Designing a nanobody against a bacterial RNA-binding protein

The target is an RNA-binding protein from Eubacteriales, or possibly one domain of it.

Target sequence: MWDSNDNYDVRDGARGVVRDTCRKGLILALENGQEAFAFFSGLLPGTEVFCTVLKPSNENLRMLVSVDAVLEEDLAA

Starting nanobody sequence: QVQLQESGGGLVQAGGSLRLSCTTSGFTFPIESLSWFRQAPGEEREFVGAIIWLIDSTDYADSVKGRFTISRDNAKNTFYLQMNSLKTEDTAVYYCAKNKYLEVSDNPDLYDYWGQGTQVTVSS

Predicted structure:
């Protein structure tokens, strides 16, 4: 239960939660604990989403994902 | 050895113009974004604007839109903040800053690299 899942790879679907907002996107926490970034706006922290991995992380780039669906926009509000 | 260094600050009359430079060095990979912040005495650091290479985009705080322009040189190691129609409210120490990744935010805590700052003083 403390063990991490396998890392996500390109085209993987993943559940995530908006952790923070940036001026041009969102920082997400994915179910396996990995962080991701999406060029997407208008979601508050805590919002759950489905994403698709577009590009793996590197030294200068957080893993890029697309937001495919918003699951529970007003959860905990 | 990673460094950001601002220059070009000084004293200028209200309504005037000034161009700041941020010279970057020591990065292993090309810089994908750069942000400018400012801090007046007794205030928190305030986001001014940013450029994001990956999407060929600039973004500005509402207080400076239409007056300030961010650009870079072709060598990609110097970034500029062109400040026009300056107001006394623009008086501050100006910083360039970079998040480890490409992200741009109003929150200074997301930024990993900072220059030492350059003073801009706008007199009435």
């Amino acid at each position: 239960m403390w063990d991490s899942n396998d890392n996500y790879d390109v085209r993987d679907g993943a559940r995530g939660v908006v952790r923070d907002t940036c001026r041009k996107g969102l920082i997400l926490a994915l179910e396996n604990g990995q962080e991701a970034f999406a060029f997407f706006s208008g979601l508050l922290p805590g919002t759950e989403v489905f994403c698709t991995v577009l590009k793996p992380s590197n030294e200068n780039l957080r893993m890029l994902v697309s937001v495919d669906a918003v699951l529970e926009e007003d959860l905990a509000a | 050895q990673v460094q950001l260094q601002e220059s070009g600050g000084g004293l200028v009359q209200a309504g005037g113009s000034l161009r700041l430079s941020c010279t970057t060095s020591g990065f292993t990979f090309p810089i994908e974004s750069l942000s400018w912040f400012r801090q007046a005495p007794g205030e928190e650091r305030e986001f001014v604007g940013a450029i994001i290479w990956l999407i060929d985009s600039t973004d500005y705080a509402d207080s400076v839109k239409g007056r300030f322009t961010i650009s870079r040189d072709n060598a990609k190691n110097t970034f500029y903040l062109q400040m026009n129609s300056l107001k006394t409210e623009d008086t501050a120490v100006y910083y360039c800053a970079k998040n480890k990744y490409l992200e741009v935010s109003d929150n200074p805590d997301l930024y990993d690299y900072w220059g030492q700052g350059t003073q801009v003083t706008v007199s009435s």

The site on the target combines strand residues Cys22, Ile27, Phe37, Lys55 and Leu64 with loop residues Arg23, Lys24, Phe39 and Asn58 through Arg62. The binder faces it mainly with three loops, CDR1, CDR2 and CDR3. Numbering is sequential along each chain and follows no antibody scheme.

All structures and binding effects here are computed, not measured. Each candidate carries one new mutation and is compared with the parent, the best design so far.

Binder Tyr101 in CDR3 lies against target Asn60, Leu61 and Arg62. Is the binder predicted to bind better with tyrosine 101 to arginine?

Result: No, worse. The candidate finds no reliable position on the target. Arginine may be a poor substitute for the flat ring, and it would bring a positive charge near target Arg62.

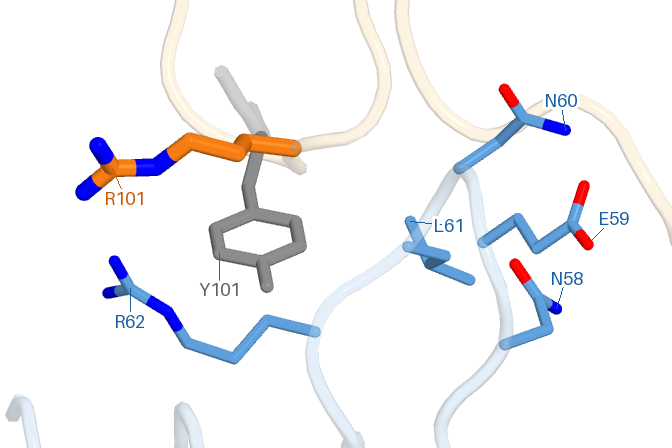
Tyrosine 101 (gray) to arginine (orange), with target Asn58 through Arg62 in blue. These views use one predicted model apiece and draw its polar contacts as dashes; a bond that most other predictions lack is treated as absent in the text.

Binder Phe29 in CDR1 rests on target Glu59 and Asn60. Is phenylalanine 29 to glutamine positive, negative or null for predicted affinity?

Result: Positive, most likely. Gln29 contacts target Asn58 and Glu59 and makes a backbone hydrogen bond to Asn60, while binder Ile52 gains contact with target Phe39. A polar amide probably suits this polar loop better than a hydrophobic ring. This candidate becomes the parent.

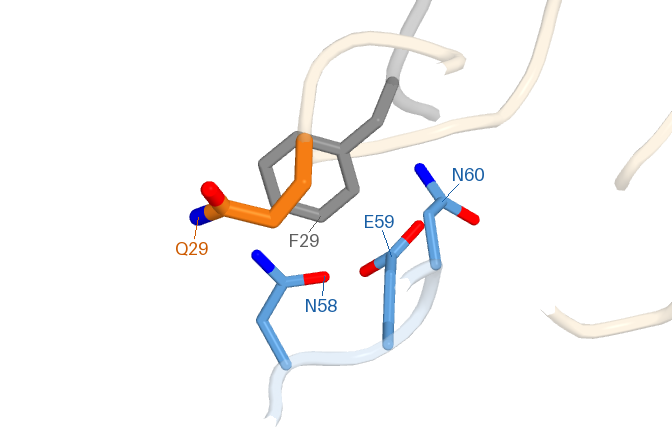
Phenylalanine 29 to glutamine, with target Asn58, Glu59 and Asn60.

Binder Ile52 in CDR2 touches target Lys24 and Phe39. If the binder carried isoleucine 52 to tryptophan, would its predicted binding get stronger?

Result: Yes, much stronger. Trp52 keeps both contacts and reaches target Arg23, plausibly because its broad ring can cover an aromatic neighbour and long, positively charged side chains together. Elsewhere, binder Phe27 meets target Glu59, binder Gln29 adds a backbone hydrogen bond to that glutamate, and binder Lys98 meets target Asn60. This candidate, with Gln29 and Trp52, becomes the parent.

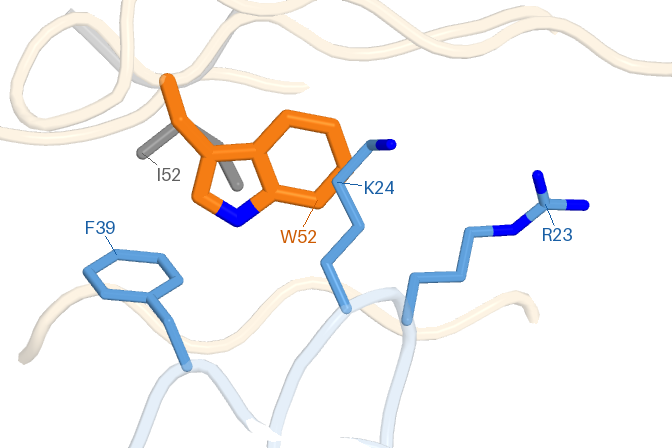
Isoleucine 52 to tryptophan, with target Arg23, Lys24 and Phe39.

Binder Phe27 in CDR1 leans on target Glu59 and Asn60. Might phenylalanine 27 to serine make this a weaker binder?

Result: Not weaker, just about equivalent in the prediction, so the parent stays. Ser27 hydrogen-bonds to the same target residues, which may make up for the lost ring packing.

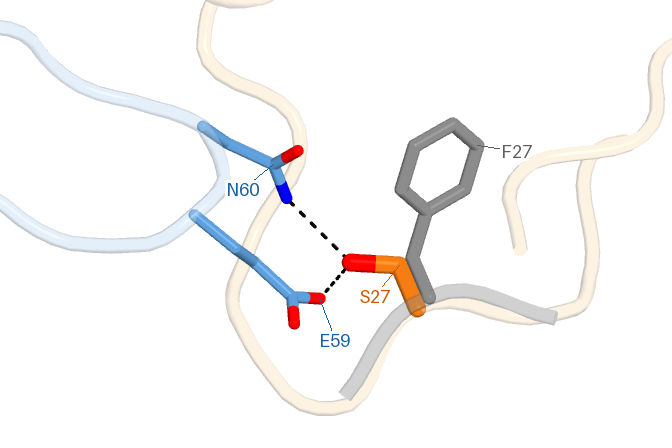
Phenylalanine 27 to serine, with target Glu59 and Asn60.

The ring of binder Tyr101 sits along target Asn60, Leu61 and Arg62. Is the binder expected to bind better with tyrosine 101 to leucine?

Result: No, far worse. No trustworthy bound arrangement emerges. Since neither leucine nor arginine can replace it, tyrosine seems to offer more than hydrophobicity or length, perhaps through its ring shape or hydroxyl.

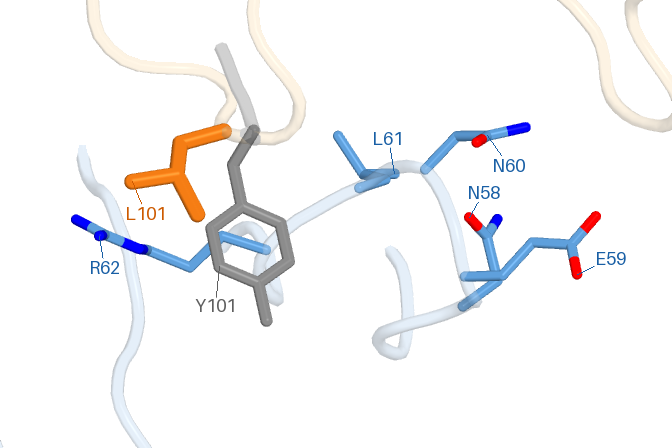
Tyrosine 101 to leucine, with target Asn58 through Arg62.

Binder Thr58 in CDR2 only grazes target Lys24. Does threonine 58 to aspartate rate as positive, negative or null for computed affinity?

Result: Null, most likely, and the mutation is not kept. Asp58 stays at the fringe of target Lys24, apparently too loosely placed to profit from the opposite charge.

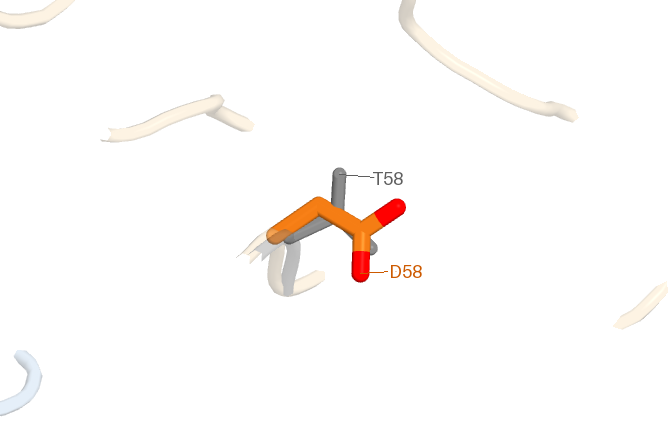
Threonine 58 to aspartate, with no target residue near enough to draw.

Binder Trp52 spans target Arg23, Lys24 and Phe39. With tryptophan 52 to tyrosine, would modelled binding get stronger?

Result: No, it would weaken instead. Tyr52 retains target Lys24 and Phe39 but misses Arg23, suggesting that the smaller ring covers too little. Binder Leu54 picks up target Lys55, but target Glu59 loses its contact with binder Phe27 and its backbone hydrogen bond from binder Gln29.

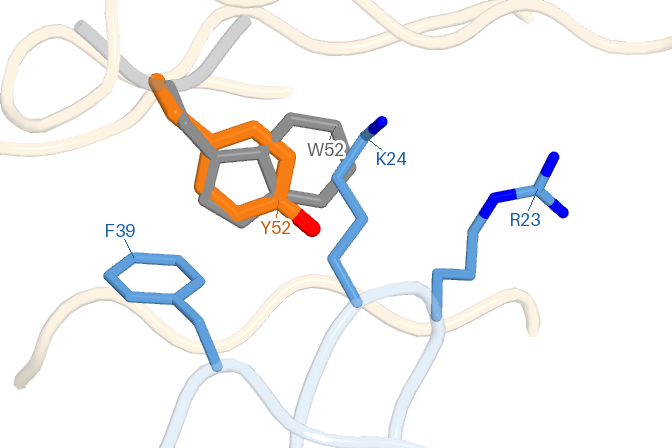
Tryptophan 52 to tyrosine, with target Arg23, Lys24 and Phe39.

Binder Val104 in CDR3 nestles against target Arg23, and their backbones share a hydrogen bond. Could valine 104 to tyrosine make this a weaker binder?

Result: Yes, a far weaker binder is predicted. The candidate cannot be placed on the target with confidence. There may be no room for a large ring where the backbones come so close.

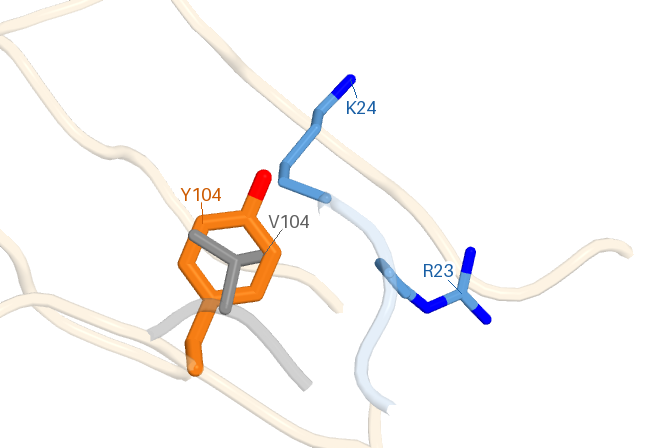
Valine 104 to tyrosine, with target Arg23 and Lys24.

Binder Glu103 in CDR3 contacts target Cys22, Ile27, Phe37 and Arg62, forming a salt bridge with the arginine. Is predicted binding better with glutamate 103 to aspartate?

Result: No, worse. Asp103 keeps the salt bridge but loses target Cys22, Ile27 and Phe37. Glutamate's extra carbon probably lets it pair charges and fill this hydrophobic patch at once. Binder Leu102 gains a backbone hydrogen bond with target Asn60, while binder Phe27 and Gln29 each lose an interaction with target Glu59.

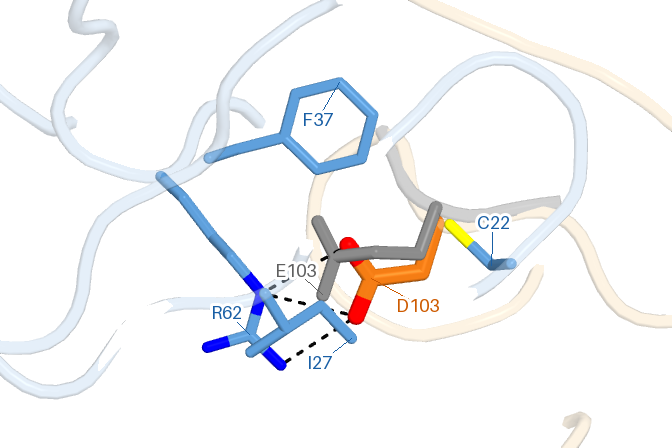
Glutamate 103 to aspartate, with target Cys22, Ile27, Phe37 and Arg62.

The double ring of binder Trp52 covers target Arg23, Lys24 and Phe39. Is tryptophan 52 to serine positive, negative or null for expected affinity?

Result: Negative, most likely, and by a large margin. Ser52 makes no lasting target contact, and the binder shifts. Its Trp53 meets target Leu61 and its Ile55 meets target Arg23 and Lys24, while its Phe27 and Thr28 lose interactions with target Glu59. Tryptophan outperforms isoleucine, tyrosine and serine, which suggests that its broad surface helps seat the binder.

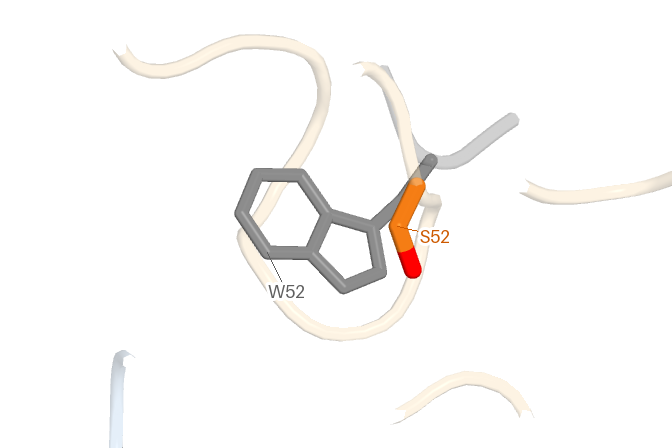
Tryptophan 52 to serine, with the old binder overlaid on the new pose and no target residue near enough to draw.

Binder Pro30 in CDR1 makes a backbone hydrogen bond to target Asn60. If the binder carried proline 30 to asparagine, would computed binding get stronger?

Result: No, it would stay about the same, and the parent keeps proline. Asn30 makes the same bond, presumably because either residue can supply the backbone atoms involved.

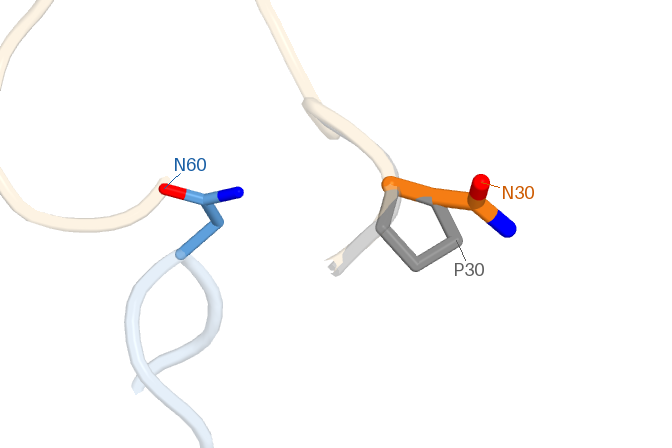
Proline 30 to asparagine, with target Asn60.

Binder Leu102 in CDR3 sits among target Phe37, Phe39 and Leu61. Might leucine 102 to phenylalanine make this a weaker binder?

Result: Yes, much weaker, according to the prediction. Phe102 keeps target Phe39 and Leu61 and gains a backbone hydrogen bond with Asn60, but loses Phe37. The ring may be too bulky to settle as leucine does. Contacts also change further away: binder Tyr60 and Leu110 engage target Arg23 and Ile27 respectively, while CDR1 loses interactions with target Asn58 and Glu59.

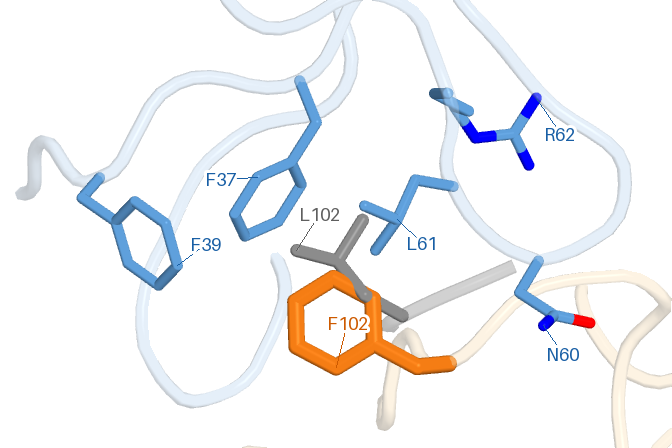
Leucine 102 to phenylalanine, with target Phe37, Phe39 and Asn60 through Arg62.

Binder Thr28 in CDR1 hydrogen-bonds to target Glu59 through both backbone and side chain. Is the binder predicted to bind better with threonine 28 to serine?

Result: No, about the same, so threonine stays. Ser28 preserves both bonds, although binder Gln29 loses its backbone bond to target Glu59. Serine retains the hydroxyl, and threonine's methyl group appears to add little.

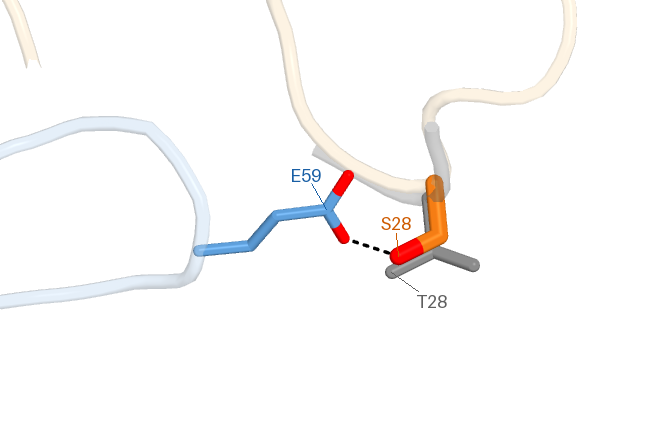
Threonine 28 to serine, with target Glu59.

Binder Ile31 in CDR1 just brushes target Asn60. How does isoleucine 31 to phenylalanine rate for modelled affinity: positive, negative or null?

Result: Negative, most likely. Phe31 has no consistent contact with the target. Binder Phe27 and Gln29 lose packing against target Glu59 and Asn58 respectively, and binder Lys98 loses a hydrogen bond to target Asn60. The larger ring may act indirectly, by disturbing the shape of CDR1.

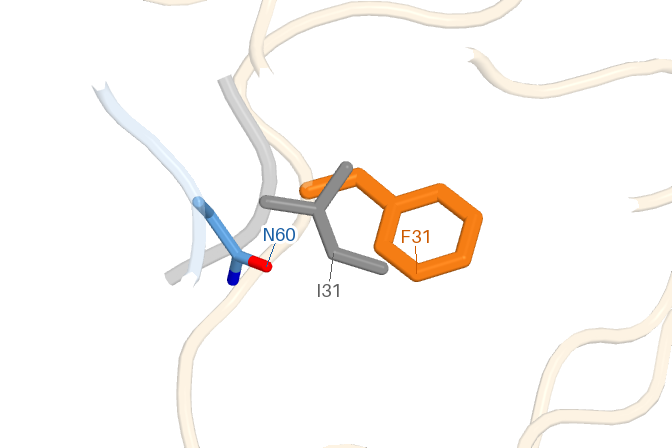
Isoleucine 31 to phenylalanine, with target Asn60.

Binder Lys100 in CDR3 has only glancing contact with target Glu59 and Asn60. With lysine 100 to histidine, would predicted binding get stronger?

Result: No, it would weaken sharply. His100 hydrogen-bonds to the backbone of target Glu59, and binder Thr58 gains a backbone bond to target Lys24. However, binder Phe27 loses target Glu59, binder Leu54 loses target Phe39, and binder Lys98 loses its bond to target Asn60. These scattered losses may outweigh the new bonds.

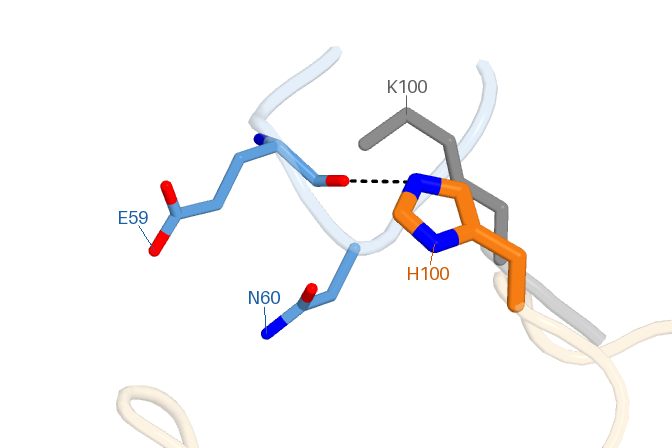
Lysine 100 to histidine, with target Glu59 and Asn60.

Binder Val104 holds target Arg23 through packing and a hydrogen bond between backbones. Could valine 104 to isoleucine make this a weaker binder?

Result: Yes, it is predicted to be far weaker. Ile104 keeps both interactions, and binder Thr58 adds a backbone hydrogen bond to target Lys24, so the contacts do not explain the drop. A tight size limit is one possibility that also fits the tyrosine candidate.

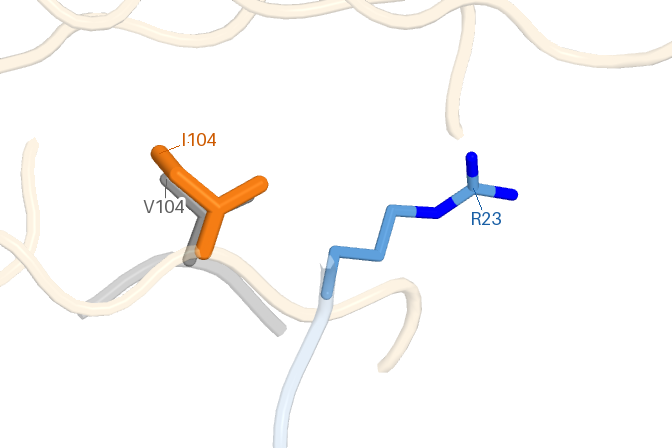
Valine 104 to isoleucine, with target Arg23.

Binder Leu54 in CDR2 rests against target Phe39. Is the binder expected to bind better with leucine 54 to aspartate?

Result: No, far worse. The candidate has no convincing placement on the target. A charged group is costly to remove from water, and a phenylalanine ring probably offers it little in return.

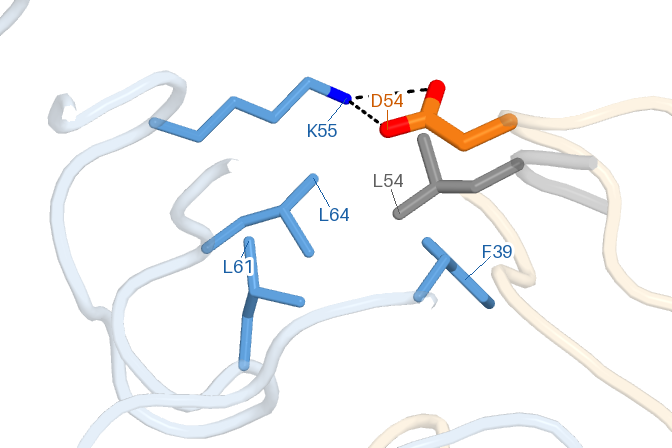
Leucine 54 to aspartate, with target Phe39, Lys55, Leu61 and Leu64.

Binder Leu102 occupies the hydrophobic patch of target Phe37, Phe39 and Leu61. Is leucine 102 to valine positive, negative or null for predicted affinity?

Result: Null, most likely, and the parent keeps leucine. Val102 reaches the same target residues, and binder Leu54 gains contact with target Leu61. The patch seems to accept a smaller branched side chain much more readily than a larger aromatic one.

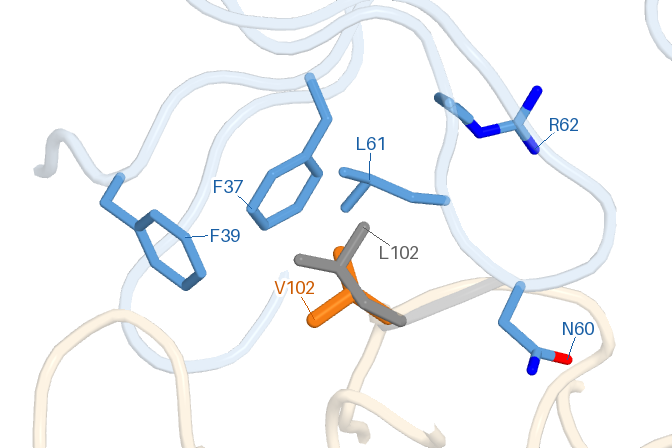
Leucine 102 to valine, with target Phe37, Phe39 and Asn60 through Arg62.

The best design overall carries phenylalanine 29 to glutamine and isoleucine 52 to tryptophan. It is predicted to bind far better than the starting nanobody, with moderate confidence in the modelled interface.

Final sequence: QVQLQESGGGLVQAGGSLRLSCTTSGFTQPIESLSWFRQAPGEEREFVGAIWWLIDSTDYADSVKGRFTISRDNAKNTFYLQMNSLKTEDTAVYYCAKNKYLEVSDNPDLYDYWGQGTQVTVSS

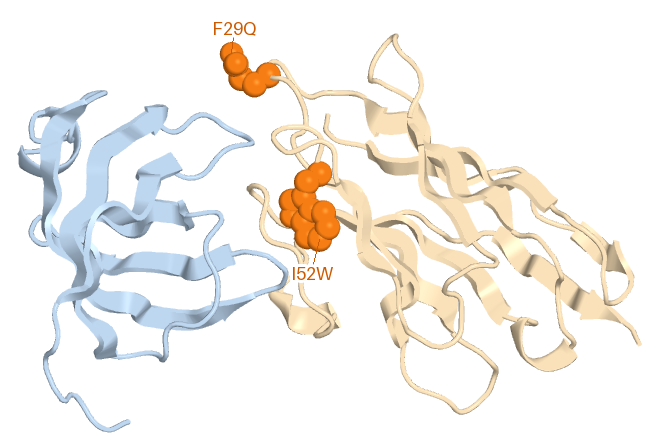
The whole final complex, with the target in pale blue, the binder in pale orange and the changed side chains, Gln29 and Trp52, as orange spheres.

Against this target, the predictions favor a closely fitted CDR3. That means binder Tyr101 along target Asn60 through Arg62, and leucine or valine at position 102 against target Phe37, Phe39 and Leu61. Binder Glu103 supplies both the charge for target Arg62 and the length to reach Cys22, Ile27 and Phe37, while a compact binder Val104 pairs its backbone with target Arg23.

In CDR2, they favor tryptophan at position 52 across target Arg23, Lys24 and Phe39, with hydrophobic leucine at 54 beside that phenylalanine. Binder Asp59 and Asp106 form salt bridges with target Arg23, though no candidate tests them. In CDR1, polar glutamine is preferred to phenylalanine at 29, facing target Asn58 through Asn60. Binder positions 27, 28 and 30 each tolerate the polar replacement tried.

The predictions argue against shrinking binder residues 52 or 103, enlarging 31, 102 or 104, replacing Tyr101 with arginine or leucine, and putting aspartate at 54 or histidine at 100. Binder Ile31 and Lys100 scarcely touch the target, yet the predictions favor keeping both, possibly because they support the loops that do.